The nanobody in this story covers a mixed patch of an SRPBCC domain-containing protein from Streptomyces. On one side lies a helix, and on the other are two loops, one acidic and one rich in proline, with aromatic side chains in between. All structures and binding outcomes here come from computer modelling, and none has been measured.

The target sequence is: MPEDTLQPHGFTVHRTYPATTQEVFDAFLAVYGPQPEEWVLESQLDLRPGGRWWLRFAPPGVEPFTEDRRLTVVDPPGLLRYTARIDAPGNPAYETDVTLELTATPDGQTRLALTQTGFPDSELARIFEENWPGVLELAAQRLA

The starting nanobody is: EVQLVESGGGLVQAGGSLRLSCVASGILVETRVMAWYRQPPGNERDWVATIFLAWKSYADSVKGRFTVSRDNAKNTLYLQMNSLEPEDTATYYCWDRRSNIWGQGTLVTVSS

Here is the predicted structure of the unmutated complex.
């Protein structure tokens, strides 16, 4: 069916890091620090329940766009939940829910599970699902 | 060290198609702002397409005809070129923005 009217669109991605849960939590936040030579022009984070995480992105050749996040659960190092309102040219703005779960393993590593749901269609969900591994690799490069 | 190696260029008739490849080492293509440029004979390099995460963008002259993509498992960037015109004749380069490293280029010649 070209339309998927029976289920909300979403996914879960997984990654294991050779780092503590606190280190991984901090690296995830740092990925979205200002990087004007690459893609993050502005990043403002109020890390508390109800706080805002506002982001402005400008990848080369792309009109700037924003992601306005509202933190709903802030329970470091193991849990972060937020809504993310994506406002990009060419699409009506839409809002998704993100849950980041970090679990320590017995051997001192961290398992990350990231779930994002609420996409208006399966193509938008697929685009994000394909891109999260790269974002999570950016976090890994900060831990090395 | 960062290395980028383009391939897939050649001679093609107008209206034809080619797929260019750019195999990377020393970086992971999935985490980088990467682009295709082209240099027509006797001219400067012109931007063709950019890819980063989910975002792709194209020069007006190639929109609808060219598609940039990547295969993360092969650490390879692609440029699918359809409906080729003689004006697309150029040496095509891939580029990693962060390192400012270019490949050696692959020549595409479109005959009328």
């Amino acid at each position: 069916m070209p339309e998927d009217t029976l289920q909300p669109h979403g996914f879960t991605v997984h990654r294991t890091y050779p780092a503590t849960t606190q280190e991984v939590f901090d690296a995830f936040l740092a990925v979205y620090g200002p990087q004007p030579e690459e893609w993050v022009l502005e990043s403002q984070l109020d890390l508390r329940p109800g706080g805002r995480w506002w982001l402005r992105f400008a990848p080369p050749g792309v009109e700037p766009f924003t992601e306005d996040r509202r933190l709903t659960v802030v329970d470091p190092p193991g849990l972060l939940r937020y809504t993310a309102r994506i406002d990009a040219p060419g699409n009506p703005a839409y809002e998704t829910d993100v849950t980041l779960e970090l679990t320590a393993t017995p051997d001192g590593q961290t398992r990350l599970a990231l779930t994002q749901t609420g996409f208006p269609d399966s193509e938008l969900a697929r685009i994000f699902e394909e891109n999260w591994p790269g974002v999570l690799e950016l976090a890994a490069q900060r831990l090395a | 060290e960062v290395q980028l190696v383009e391939s897939g260029g050649g001679l093609v008739q107008a209206g034809g198609s080619l797929r260019l490849s750019c195999v990377a080492s020393g970086i992971l293509v999935e985490t980088r702002v990467m682009a295709w440029y082209r240099q027509p004979p006797g001219n400067e390099r012109d931007w063709v397409a950019t890819i980063f995460l989910a975002w792709k963008s194209y020069a007006d002259s190639v929109k609808g005809r060219f598609t940039v993509s990547r295969d993360n498992a092969k650490n390879t960037l692609y440029l699918q070129m359809n409906s080729l015109e003689p004006e697309d004749t150029a040496t095509y380069y891939c580029w990693d923005r962060r390192s400012n490293i270019w490949g050696q280029g692959t020549l595409v010649t479109v005959s009328s």

Residues are numbered sequentially along each chain, without antibody-specific numbering. At the outset, the nanobody's CDR1 loop lies along the helix, CDR2 reaches the target's Trp39 and the proline-rich loop around Pro60, and CDR3 meets the target's Glu37 and Glu38. Every mutation is in the nanobody and is made on the current lead, the best design so far.

Real talk, is Phe52Leu with Ser57Thr bad news for binding? Yes, predicted binding suffers badly. In the starting CDR2, Phe52 rests against the target's Trp39, while Ser57 hydrogen-bonds to the backbone of target Pro60. The mutant cannot be placed reliably on the target. Leucine lacks a flat ring to lay against tryptophan, but either mutation could be responsible.

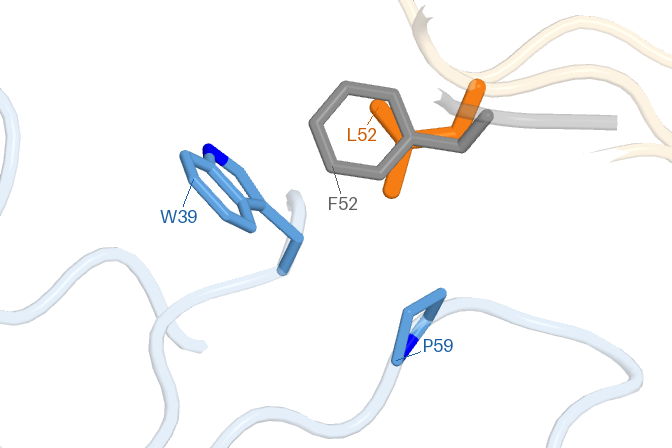
Phe52Leu is shown near target Trp39 and Pro59, with the old side chain in gray, the new one in orange and target residues in blue. In every panel, a dashed line is a polar contact in that particular model; the text goes by what most predictions agree on, which may be fewer bonds.

Is a mutant with Leu28Arg, Val33Leu, Arg97Gln and Arg98Gly a stronger or weaker binder than the current lead? Much weaker, the model says. In CDR1, Leu28 touches the target's Glu137 and Val33 its Pro60. In CDR3, Arg97 hydrogen-bonds to the backbone of target Glu37, and Arg98 forms a salt bridge with Glu38. No trustworthy binding mode emerges for the mutant. Removing both positive charges beside an acidic loop is a plausible cause.

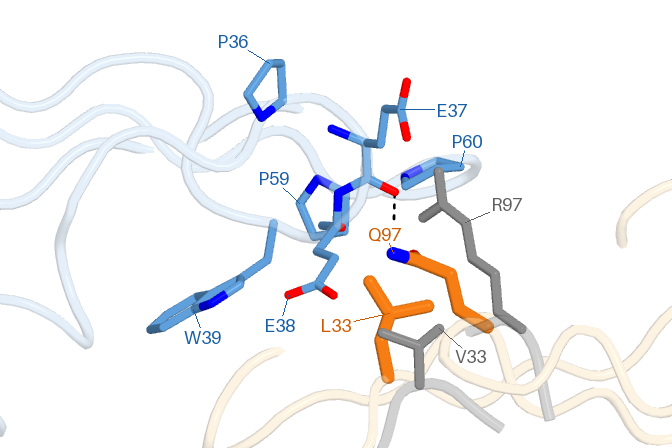
Arg97Gln and Val33Leu are shown with target Glu37, Glu38, Trp39 and Pro60.

Is binding diminished by Phe52Leu with Asn100Ser? Yes, sharply in the prediction. Again the model cannot settle on a complex. Asn100 in CDR3 has no consistent contact to lose, so suspicion falls on the mutation shared with the first mutant, which removes the ring beside target Trp39.

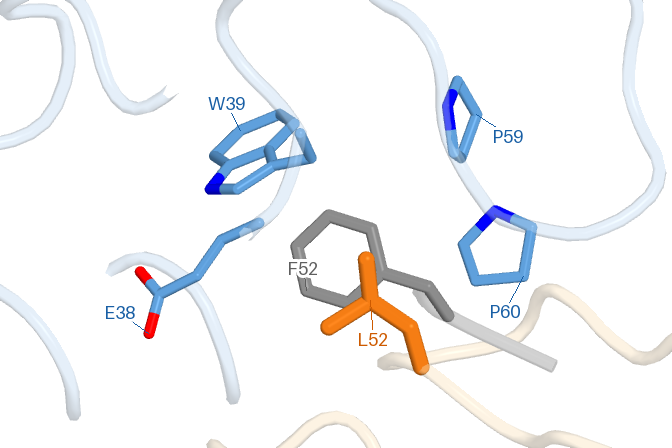
Phe52Leu is shown among target Glu38, Trp39, Pro59 and Pro60.

Is Glu30Ile with Leu53Phe bad news? No, good news: predicted binding rises, and this mutant becomes the current lead. In CDR1, Glu30 meets only the target's Gly134, whereas isoleucine also reaches Pro133 and Glu137. In CDR2, Phe53 keeps leucine's contacts with target Trp39, Asn131 and Gly134 and adds Val135 and Leu138. Both mutations put more nonpolar surface against the helix, and one removes a negative charge near Glu137, so they may share the credit.

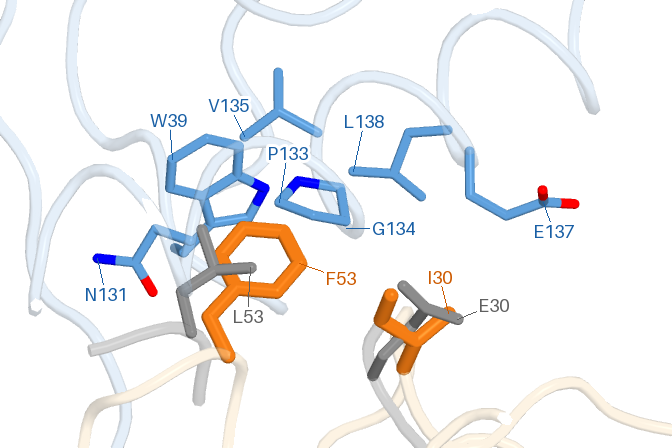
Leu53Phe and Glu30Ile are shown with target Trp39 and helix residues including Gly134, Val135 and Leu138.

Do Val29Leu and Ser57Tyr make a stronger or weaker binder? Weaker, by the model's estimate. Position 29 in CDR1 stays clear of the target with either side chain. Tyr57 trades serine's contact with target Gly61 for Val62, and the nanobody moves. Its CDR3 arginines gain contacts, but Trp55 loses target Pro59 and Val62, and Ile30 loses Glu137. Those losses may outweigh the gains.

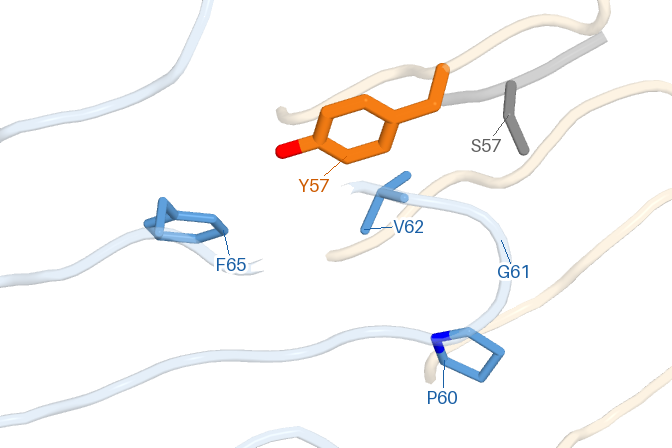
Ser57Tyr is shown beside target Pro60, Gly61, Val62 and Phe65.

Is binding diminished when Ser57Tyr comes with Arg32Gln? Yes, the computed drop is large. Tyr57 now lies against the target's Pro59 and Val62, and Trp55 again loses Val62, suggesting that the two large side chains compete for it. Position 32 in CDR1 has no regular partner before or after, so the contacts leave the size of the drop unexplained.

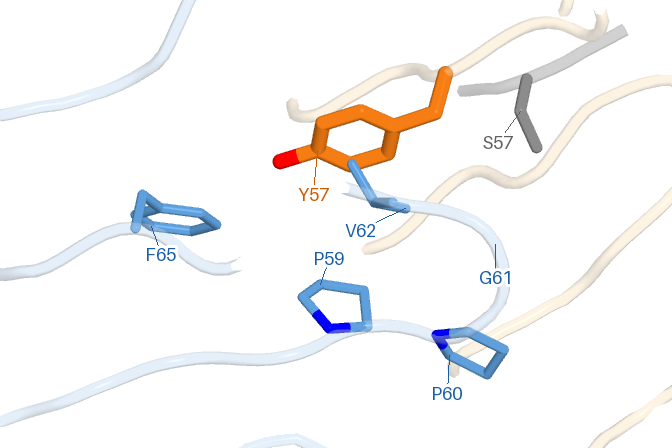
Ser57Tyr is shown with target Pro59, Gly61, Val62 and Phe65.

Is Phe53Ile plus Arg97Gly bad news for binding? Yes, it is expected to suffer heavily. The smaller Ile53 keeps target Asn131 and Gly134 but no longer reaches Trp39, Val135 or Leu138. Gly97 loses arginine's hydrogen bond to the backbone of target Glu37, and the nanobody's Ala54 loses its backbone hydrogen bond to Asn131. With both CDR2 and CDR3 loosened, the blame cannot be divided.

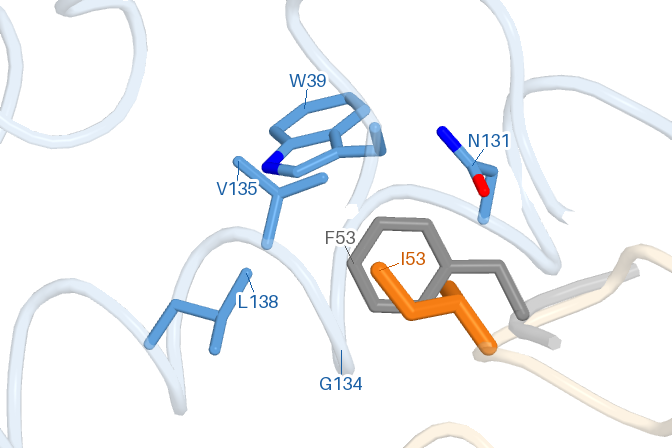
Phe53Ile is shown with target Trp39, Asn131, Val135 and Leu138.

Is the mutant carrying Ile30Val, Thr31Lys, Arg97Lys and Arg98Pro stronger or weaker than the current lead? Far weaker in the prediction, with no dependable docking. Valine shortens a side chain lying on the helix, and lysine replaces a compact threonine fitted against target Glu137 and Leu138. In CDR3, Lys97 keeps its charge, but Pro98 cannot form the salt bridge to target Glu38. Any of these could contribute.

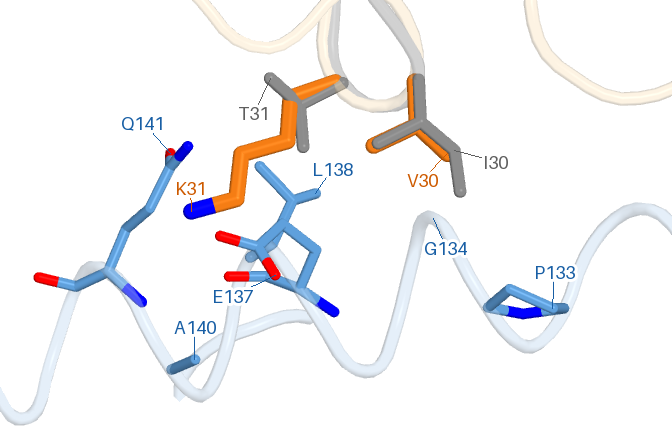
Thr31Lys and Ile30Val are overlaid on the earlier design's pose, near target Pro133, Glu137, Leu138 and Gln141.

Is binding diminished by Val33Thr with Ser57Tyr? No, it is predicted to be about the same, and the current lead stays. Thr33 keeps valine's contact with target Pro60 and adds hydrogen bonding to Glu38, while Tyr57 covers Pro59 and Val62. The nanobody repositions, bringing its Trp47 and Thr50 to the proline-rich loop, but Trp55 loses target Trp39 and Pro59, and Ile30 loses Glu137. The trade seems even, so tyrosine at 57 is tolerable in some company.

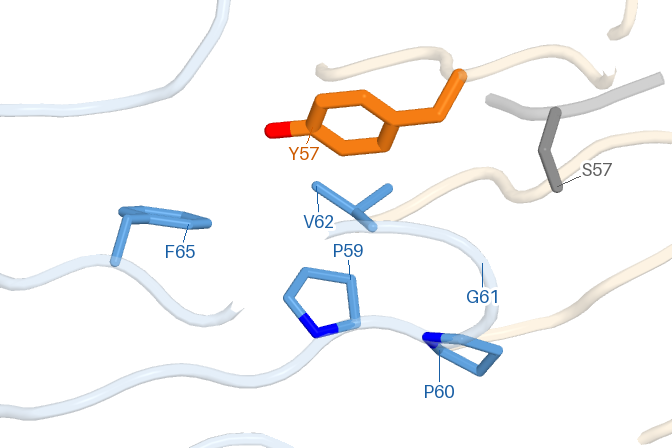
Ser57Tyr is shown against the target's Pro59, Pro60, Gly61 and Val62.

Are Leu28Trp and Thr31Ser bad news together? Yes, modelled binding falls steeply. Despite its size, Trp28 only grazes the target's Glu137, where leucine sits snugly. Ser31 keeps threonine's contacts with target Glu137 and Leu138 and adds a hydrogen bond to Gln141. An extra hydrogen bond is no guarantee of improvement, perhaps because an exposed one must compete with water.

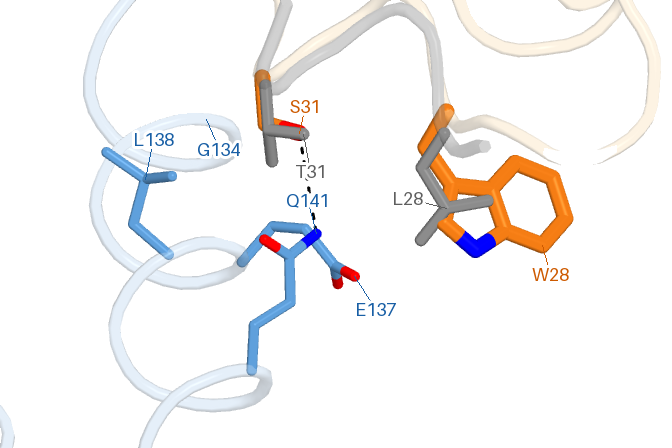
Thr31Ser and Leu28Trp are shown beside target Glu137, Leu138 and Gln141.

Do Thr31Tyr and Phe52Asn give a stronger or weaker binder? A much weaker one, according to the model, which finds no convincing complex. Tyrosine may be too bulky for threonine's place against target Glu137 and Leu138. Asparagine puts a small polar group where Phe52 meets target Trp39 and Pro60, fitting the earlier hints that this ring matters.

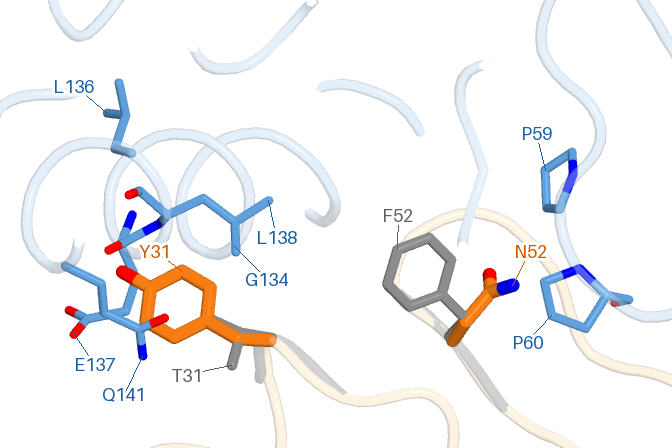
Thr31Tyr and Phe52Asn are overlaid on the earlier design's pose, with target Pro59, Pro60, Glu137 and Leu138.

Is binding diminished in the Ala54Gln and Trp55Pro mutant? Yes, the predicted loss is severe, and the mutant's placement is uncertain. In the current lead's CDR2, Ala54 touches target Glu130 and hydrogen-bonds through its backbone to Asn131, while Trp55 spans Trp39, Pro59, Val62 and Phe65. Proline removes that broad aromatic surface and may distort the loop, and glutamine may crowd the helix.

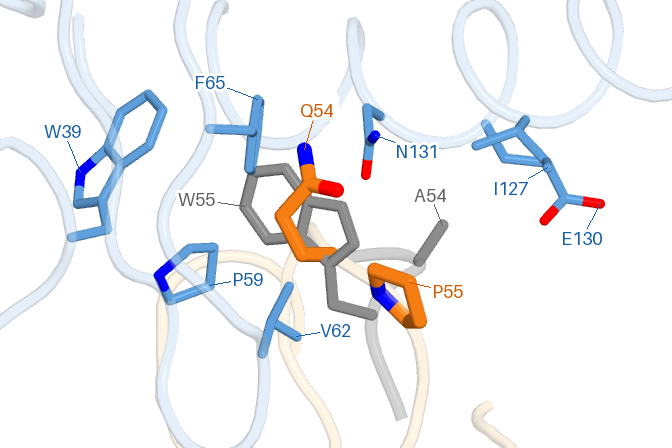
Ala54Gln and Trp55Pro are overlaid on the earlier design's pose, near target Trp39, Phe65, Glu130 and Asn131.

Is the combination of Leu28Ile, Ile30Phe, Ala54Gly and Ser57Gly bad news? Yes, computed binding suffers greatly. Ile28 still meets target Glu137, but Phe30 loses it while keeping Pro133 and Gly134. Gly54 holds the backbone hydrogen bond to target Asn131 but gives up Glu130, and Gly57 only brushes Gly61 and Val62. These losses look modest, so added flexibility from two glycines in CDR2 may also count.

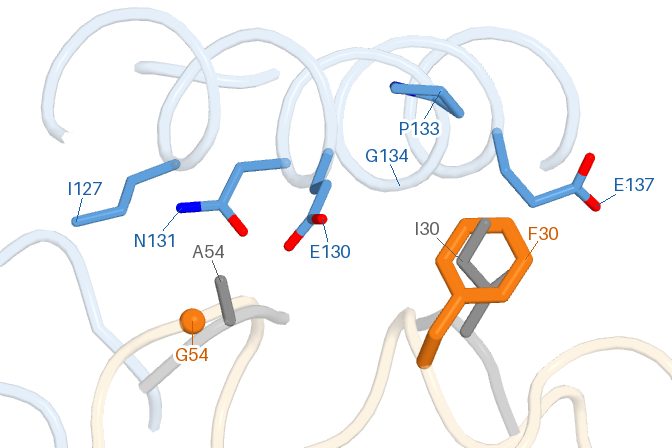
Ile30Phe and Ala54Gly are shown with target Glu130, Asn131, Pro133 and Glu137.

Is Thr31Ser with Val33Thr stronger or weaker than the current lead? Weaker, as modelled. Ser31 again keeps its helix contacts and hydrogen-bonds to target Gln141. Thr33 stays on target Pro60, this time without bonding to Glu38. No contact disappears, so the cause is unclear, though each mutation gives up a methyl group and some nonpolar surface with it.

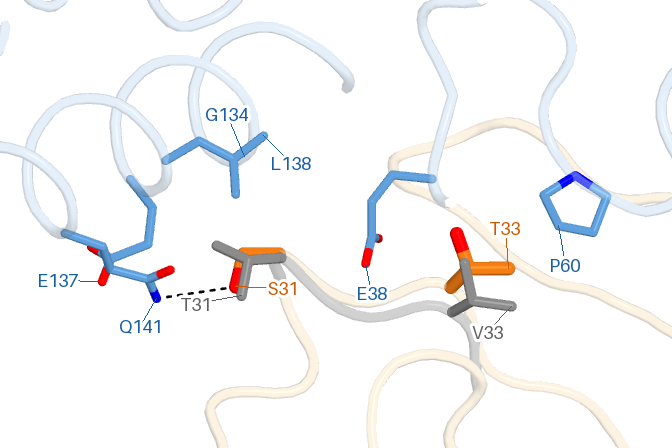
Thr31Ser and Val33Thr are shown with target Pro60, Glu137, Leu138 and Gln141.

Is binding diminished by Val29Leu with Trp55Phe? No, it is predicted to be enhanced, and this mutant takes over as the current lead. Phe55 keeps tryptophan's contacts with target Pro59, Val62 and Phe65, exchanging Trp39 for Asn131, and the nanobody's Phe52 gains Pro59. The smaller ring may let CDR2 settle more closely. Leu29 remains away from the target, although an indirect contribution is possible.

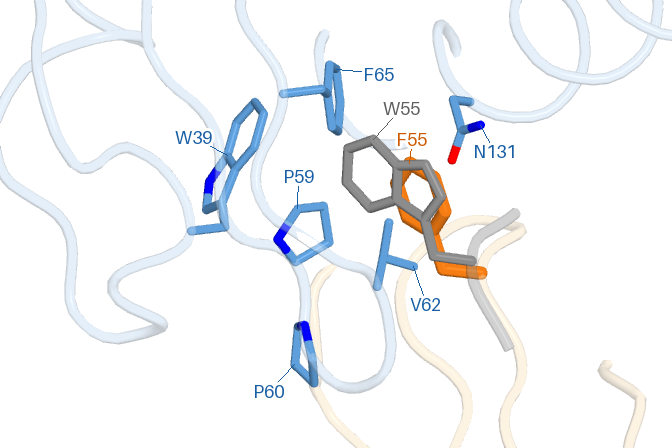
Trp55Phe is shown among target Trp39, Pro59, Val62, Phe65 and Asn131.

Is Phe53Leu with Phe55Trp, restoring both original residues, bad news? Yes, predicted binding drops a long way. Leu53 keeps target Trp39 and Gly134 but loses Asn131, Val135 and Leu138. Trp55 retains phenylalanine's partners and regains Trp39, and Arg98 picks up its salt bridge to target Glu38, yet these do not compensate. As with isoleucine at 53, lost coverage of the helix is a likely factor.

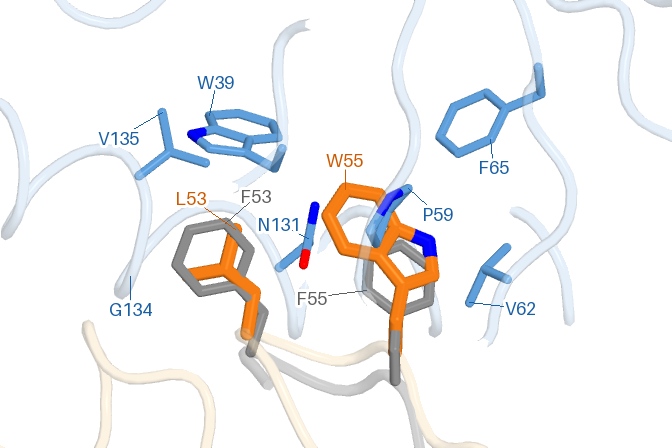
Phe55Trp and Phe53Leu are shown with target Trp39, Phe65, Asn131 and Val135.

Do Val33Thr, Lys56Ile, Ser57Ile and Ser99Asn make a stronger or weaker binder? Stronger, the model predicts, and all four carry forward. Where Ser57 only skims target Gly61, isoleucine nestles against Pro59, Val62, Phe65 and Pro89. Thr33 keeps target Pro60 but loses Glu37, and positions 56 and 99 stay off the target. The nanobody resettles: framework Trp47 reaches target Gly61 and Val62, and Thr50 hydrogen-bonds to the backbone of Pro60, while Ile30 and Phe52 shed some contacts. The nonpolar fit of Ile57 is an appealing explanation, but it is not tested alone.

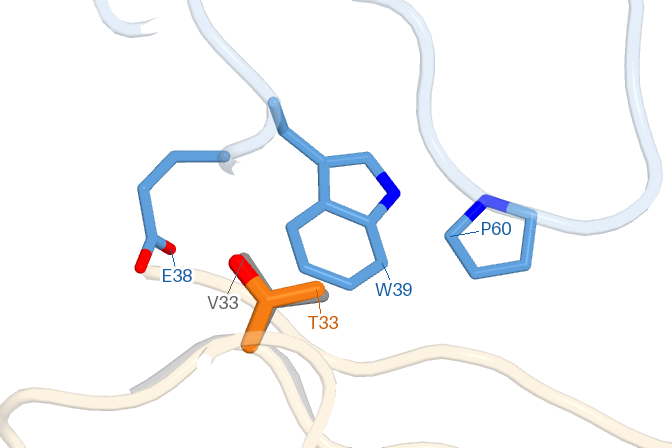
Val33Thr is shown near target Glu38, Trp39 and Pro60, with the earlier binder overlaid on the mutant's pose.

That mutant is the best design overall, with a confidently modelled interface and far better predicted binding than the start. It carries Val29Leu, Glu30Ile, Val33Thr, Leu53Phe, Trp55Phe, Lys56Ile, Ser57Ile and Ser99Asn.

Its sequence is: EVQLVESGGGLVQAGGSLRLSCVASGILLITRTMAWYRQPPGNERDWVATIFFAFIIYADSVKGRFTVSRDNAKNTLYLQMNSLEPEDTATYYCWDRRNNIWGQGTLVTVSS

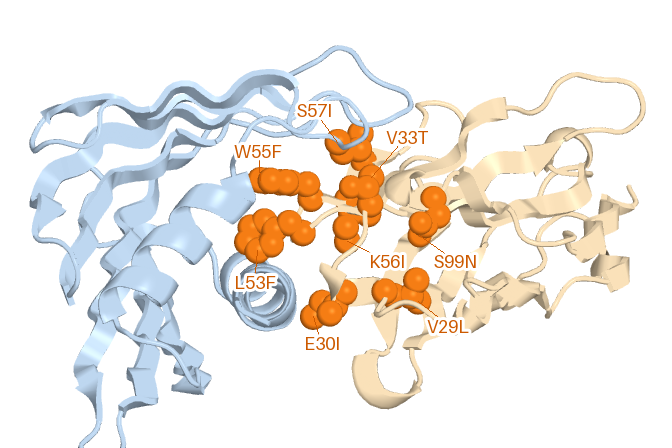
The final complex shows the target in pale blue and the nanobody in pale orange, with side chains that differ from the start as orange spheres.

So what does this target want? The predictions favor a nonpolar CDR2 with phenylalanines at 52, 53 and 55. In the final model, whose contacts differ somewhat from the earlier ones, Phe52 meets the target's Trp39, Phe57, Pro59 and Phe65. Phe53 lies against its Phe128, Asn131, Trp132 and Val135, and Phe55 against its Phe65, Ile86 and Phe128. A small alanine at 54 and an isoleucine at 57 complete the patch.

Around that core, the predictions favor moderately sized CDR1 side chains on the helix, as in Leu28, Ile30 and Thr31. The nanobody's Thr33, Trp47, Thr50 and Trp95 gather around target Pro60. Arginines suit 97 and 98, the first ending up hydrogen-bonded to the backbone of target Ala58 and the second paired with Glu38.

Because mutations always come in groups, the warnings are inferences. The predictions argue against removing the rings at 52, 53 or 55, putting bulky aromatics at 28, 30 or 31, trimming Thr31 to serine, adding glycine or proline to CDR2, and giving up the CDR3 arginines that face the acidic loop.